A binder to this bacterial HTH LytTR-type domain-containing protein faces a chemically mixed site. Helices, a short strand and loops place apolar side chains among acidic and basic ones, so covering the former means accommodating the charges around them. The binder here is a nanobody, and both chains are numbered sequentially. All structures and binding effects are computed, not measured.

Target sequence: MSSKVLIISNANELVRVKPERIVYVESDGNYSTMVLHDKTEHVFTMNLAHCQQMMEDQLGKEAMTFIRIGKSLIVNRAYIFKINVNKQQLVMSNMEVNQAFTLQASKEALKQLKTLIESEKEGKL

Starting nanobody: QVQLVESGGGLVQPGRSLRLSCAASGYTIRYDLAAWYRQAPGKQRELVASIYNEDSIYYADSVKGRFTISRDNGKNTVYLQMNSLKPEDTAVYYCNVGIGGYWGQGTQVTVSS

Initially, binder CDR1 meets the target helix bearing Q52 and E56, CDR2 lies against target M64, and CDR3 sits between target I69 and Q112. Each step mutates the parent, the best design so far.

## Step 1: positions 52 and 54

Y to N at position 52 with E to I at 54 is predicted to hurt binding. Binder Y52 hydrogen-bonds to the backbone of target M64 and F66 and packs against M64 and I67. Asparagine, probably too short, keeps none of this. The new I54 reaches M64, but binder N53 loses it as the pose shifts.

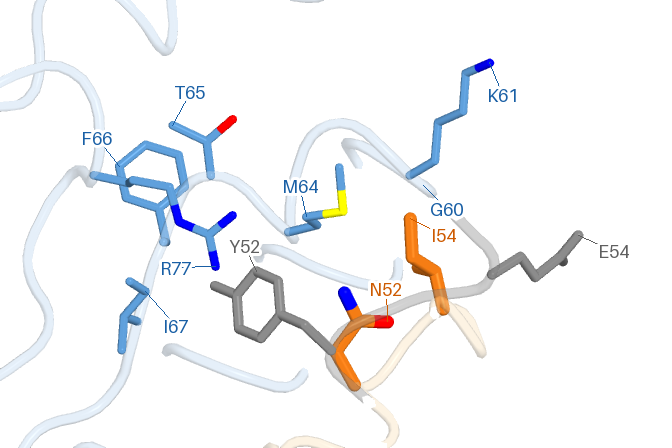
Y to N at 52 and E to I at 54 near target M64, F66 and I67, with old side chains gray, new ones orange and target residues blue. In every panel, a dashed line is a polar contact in that particular model; the text goes by what most predictions agree on, which may be fewer bonds.

## Step 2: positions 54 and 99

E to A at position 54 with I to A at 99 leaves the predicted hold about as it was, so the parent stays. Binder A99 gives up target I67, Q112 and L113 but retains I69, A109 and the backbone hydrogen bond with G70. In a shifted pose, binder L33 picks up I67 and Q112, perhaps compensating. Position 54 has little contact to lose.

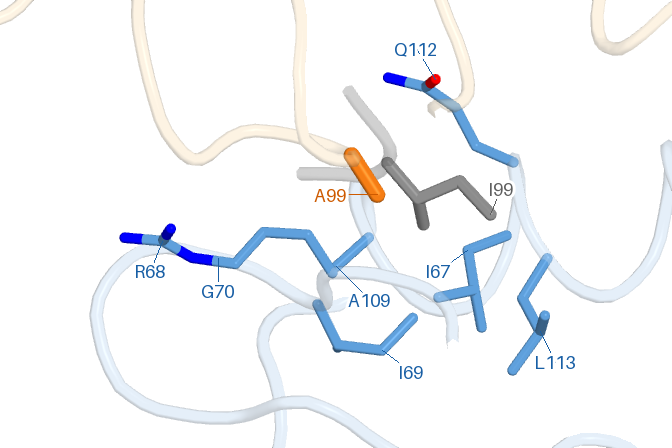
I to A at 99, with target I67, I69, G70 and A109.

## Step 3: positions 30, 32 and 52

With R to I at position 30, D to P at 32 and Y to R at 52, the modelled grip loosens sharply. No reliable pose emerges. Isoleucine cannot reproduce binder R30's salt bridge to target E56, nor proline D32's side-chain hydrogen bonding to target Q52, but the individual effects are inseparable.

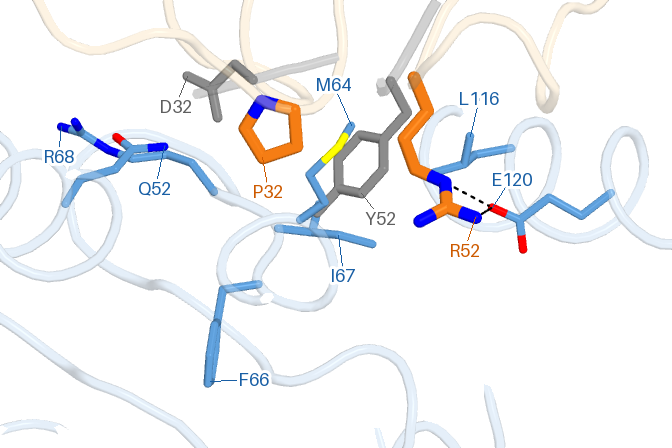
Y to R at 52 and D to P at 32, with target Q52, M64 and F66.

## Step 4: positions 31, 32 and 99

Y to W at position 31, D to P at 32 and I to R at 99 seem to diminish predicted affinity greatly. The complex is too uncertain to interpret. Arginine brings charge to where binder I99 meets apolar target I67, I69 and L113, though disturbing CDR1's contacts with target Q52 could matter equally.

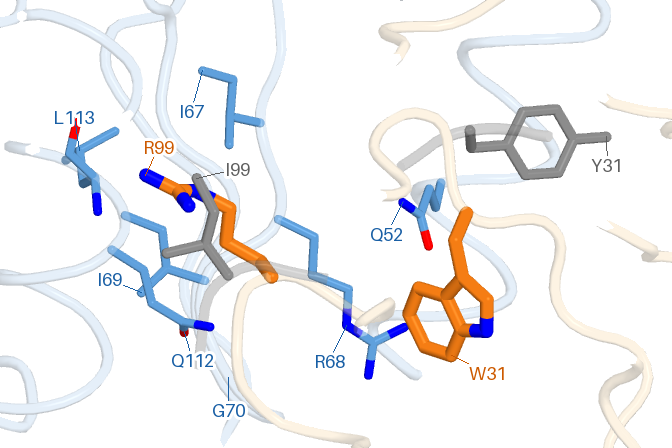
I to R at 99 and Y to W at 31, overlaid on the parent's pose, with target Q52, I69 and L113.

## Step 5: positions 52 and 56

Y to G at position 52 with S to N at 56 makes for a worse predicted binder. Glycine forfeits the tyrosine's bonds to the target backbone and its packing on M64 and I67, while binder N56 only grazes target S119 and E120. As in step 1, position 52 appears to need reach.

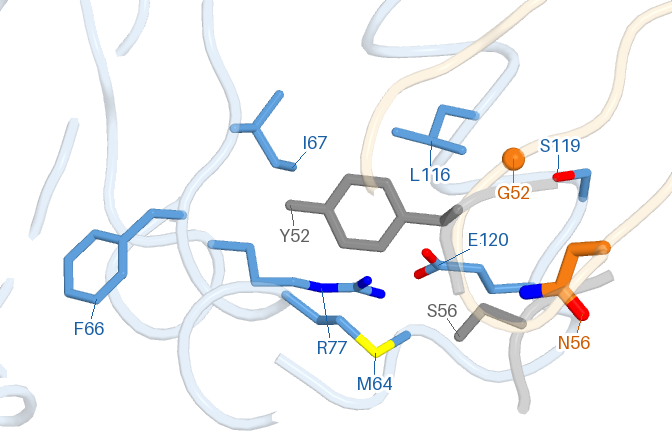
Y to G at 52 and S to N at 56, with target M64, F66 and S119.

## Step 6: positions 52 and 55

Y to R at position 52 with D to S at 55 helps computed binding, giving a new parent. Binder R52 preserves the hydrogen bonds to the backbone of target M64 and F66, packs on M64 and L116, and adds a salt bridge to E120. A long, positive hydrogen-bond donor plausibly suits this spot, suggesting that step 3 suffers from its other mutations. Binder S55 also meets target K124, and a shift in pose lets binder R30 pair with target D57.

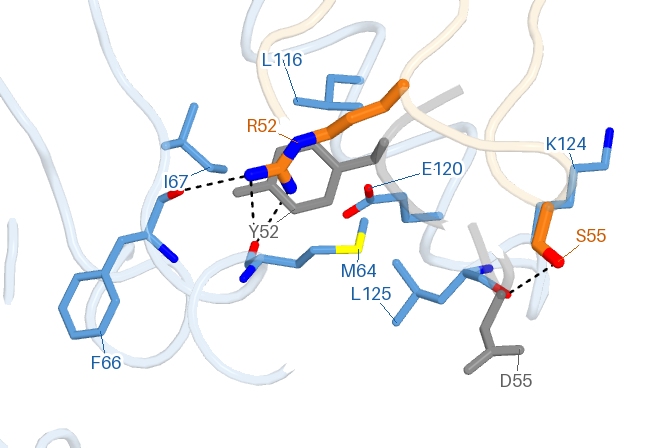
Y to R at 52 and D to S at 55, with target M64, F66, E120 and K124.

## Step 7: positions 98 and 100

G to N at position 98 with G to D at 100 tightens the predicted hold, and both are carried forward. Binder N98 now rests against target R68, while D100 covers G70 and A109 and keeps its backbone bond to Q112. Replacing glycines adds contact surface and may also stiffen CDR3. Elsewhere, binder Y27 gains a hydrogen bond to target Q52, and S56 loses one to E120.

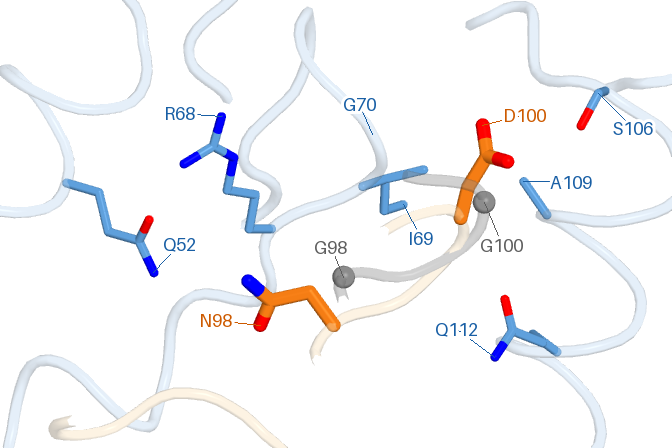
G to N at 98 and G to D at 100, with target R68, G70 and A109.

## Step 8: positions 29, 58 and 99

With I to L at position 29, Y to F at 58 and I to L at 99, the modelled grip tightens, and the parent takes all three. Binder L29 makes no lasting contact, and F58 adds target T115. L99 loses target L116 and a backbone bond to R68, yet its neighbours gain: N98 bonds backbone to backbone with target G70, and D100 hydrogen-bonds to S106. A better-seated loop may explain the gain.

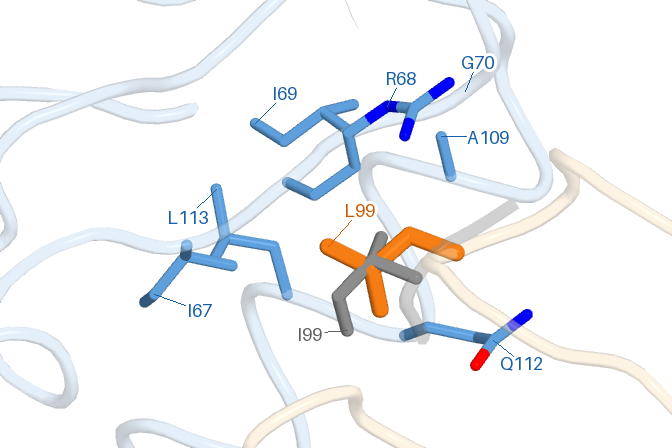
I to L at 99, with target I69, G70, A109 and L113.

## Step 9: positions 30, 52, 98 and 102

R to H at position 30, R to L at 52, N to E at 98 and Y to Q at 102 seem to diminish computed affinity severely. No dependable pose remains. Histidine is a poor substitute in salt bridges to target E56 and D57, and leucine's side chain cannot hydrogen-bond to the target backbone. Both binder residues contacting target R68 also change, so the cause is unresolved.

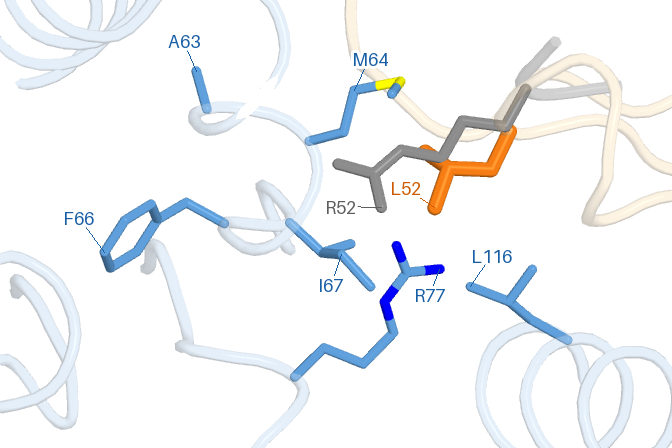
R to L at 52, with target M64, F66 and L116.

## Step 10: positions 52 and 99

R to Y at position 52 with L to Y at 99 makes for a much worse predicted binder. Binder Y99 touches more of the target, adding I67 and L116, but loses the backbone bond with G70. Y52 bonds to target M64 but not F66. Since tyrosine serves at 52 in the starting design, the ring at 99 is the likelier problem, perhaps levering the loop away from G70.

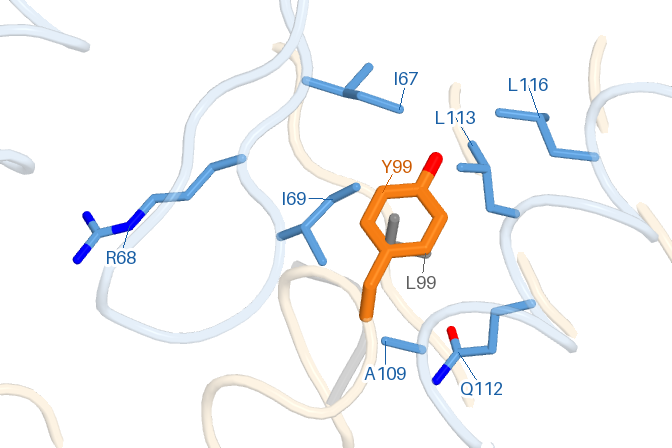
L to Y at 99, with target I67, I69, L113 and L116.

## Step 11: positions 31, 99 and 101

Y to F at position 31, L to K at 99 and G to S at 101 hurt predicted binding badly. The binder's placement becomes uncertain. Phenylalanine lacks the hydroxyl with which Y31 can bond to the backbone of target K61, and serine adds bulk near target G70. Lysine, like arginine earlier, may be ill suited to the apolar surroundings of 99.

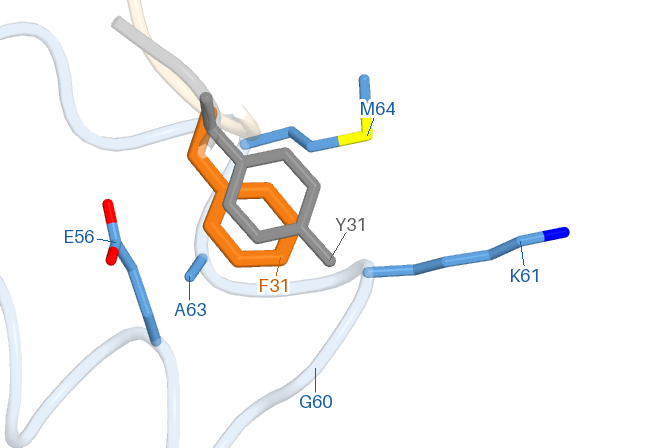
Y to F at 31, with target E56, G60, K61 and M64.

## Step 12: positions 31, 96, 98 and 99

Y to H at position 31, N to E at 96, N to D at 98 and L to I at 99 leave the computed hold far looser. There is no trustworthy pose. Isoleucine works at 99 in earlier parents, so suspicion falls on the smaller ring at 31 or on the acids replacing binder N96, which bonds to target Q112, and N98.

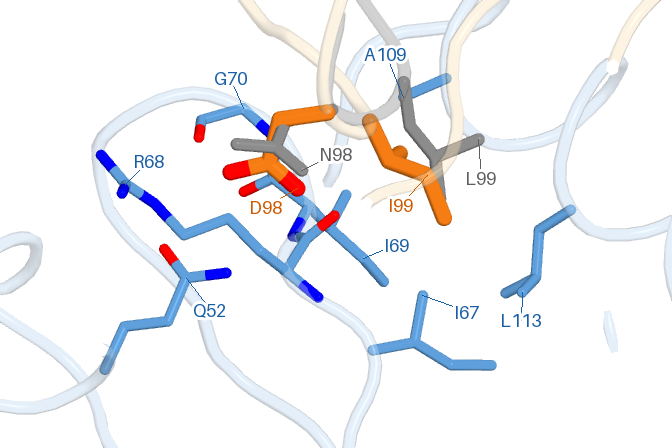
L to I at 99 and N to D at 98, overlaid on the parent's pose, with target R68, I69 and G70.

## Step 13: positions 54, 55, 58 and 99

With E to A at position 54, S to D at 55, F to Y at 58 and L to A at 99, the predicted grip tightens, and this variant becomes the parent. Binder A99 releases target L113 but keeps I69, A109, Q112 and the G70 bond. D55 packs against target K124, a complementary charge, and Y58 retains T115. A54 has no stable contact. The contacts do not single out a cause, but position 99 again appears not to need bulk.

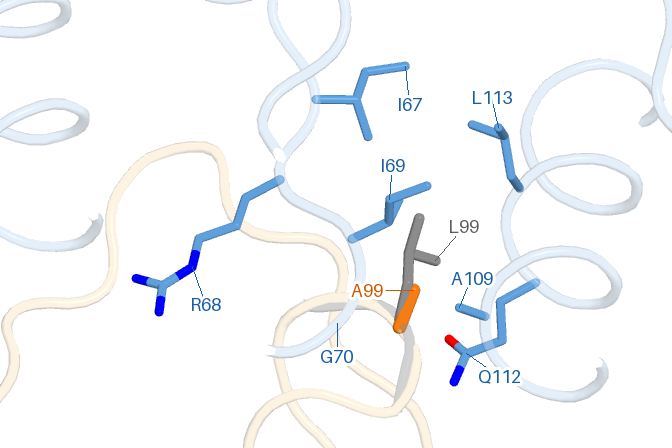
L to A at 99, with target I69, G70, A109 and Q112.

## Step 14: positions 30 and 32

R to T at position 30 with D to Y at 32 seems to diminish modelled affinity drastically. No credible pose is found. Tyrosine removes binder D32's like-charge approach to target E56 but may sacrifice its bond to Q52, and threonine cannot replace R30's salt bridges.

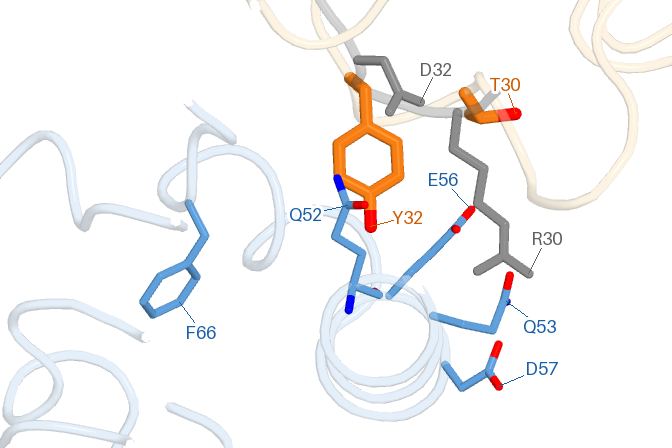
R to T at 30 and D to Y at 32, with target Q52, E56 and D57.

## Step 15: positions 98 and 100

N to L at position 98 with D to S at 100 makes for a far worse predicted binder. The pose is unresolved. Leucine puts an apolar group beside target R68, and serine may be too short to match binder D100's bond to target S106 and its packing on E108 and A109.

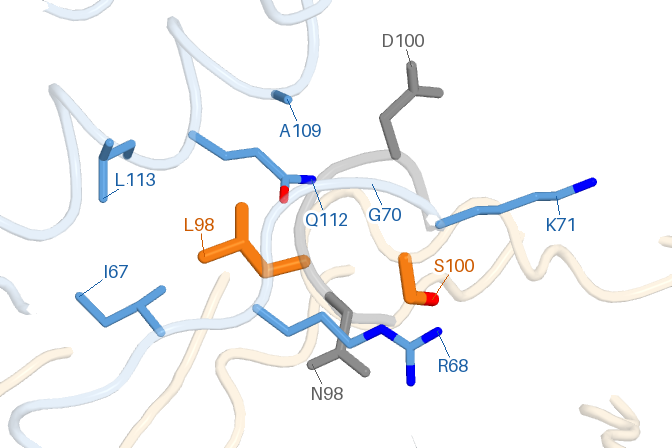
N to L at 98 and D to S at 100, with target R68, G70 and A109.

## Step 16: positions 30, 35, 99 and 101

R to H at position 30, A to V at 35, A to P at 99 and G to N at 101 greatly hurt computed binding. The pose is again unreliable. Proline lacks a backbone NH and could disrupt pairing with target G70. However, binder R30 is also lost, and bulk is added near target Q112 and K71.

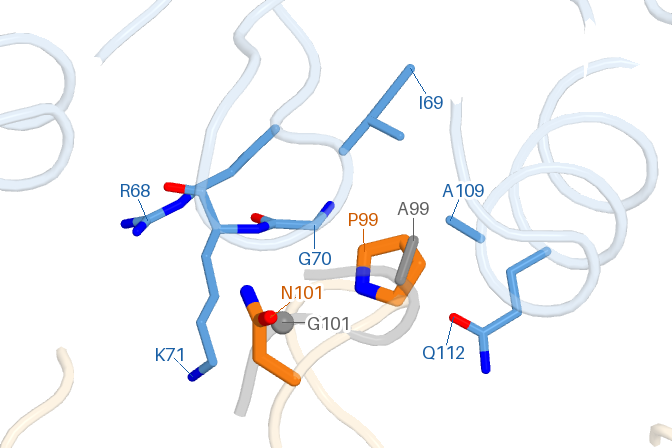
A to P at 99 and G to N at 101, with target I69, G70 and K71.

## What the predictions favor

The best design comes from step 13, with a confidently modelled interface and far better predicted binding than the start. It carries L29, R52, A54, N98, A99 and D100, with positions 55 and 58 back at their original residues.

Final nanobody: QVQLVESGGGLVQPGRSLRLSCAASGYTLRYDLAAWYRQAPGKQRELVASIRNADSIYYADSVKGRFTISRDNGKNTVYLQMNSLKPEDTAVYYCNVNADGYWGQGTQVTVSS

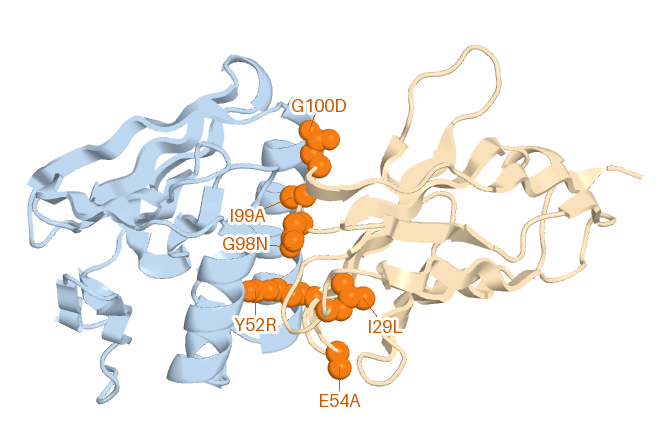
The final complex, with the target pale blue, the binder pale orange and side chains that differ from the start as orange spheres.

Because mutations come in groups, individual preferences are inferences. In CDR1, the predictions favor R30 against target E56 and D57, Y31 across E56 to M64, and D32 bonded to Q52. Position 52 favors a long hydrogen-bond donor, arginine or tyrosine, that reaches the backbone of target M64 and F66. In CDR3, they favor N96 at target Q112, polar N98 beside R68, D100 at S106, and a small or aliphatic residue at 99 that packs on I69 and A109 while its backbone pairs with G70.

The changes to avoid, by these predictions, are short or purely apolar side chains at 52, charge, aromatic bulk or proline at 99, and replacement of binder residues 30 to 32 or G101. This target appears to reward well-placed hydrogen bonds and matched charges more than added apolar bulk.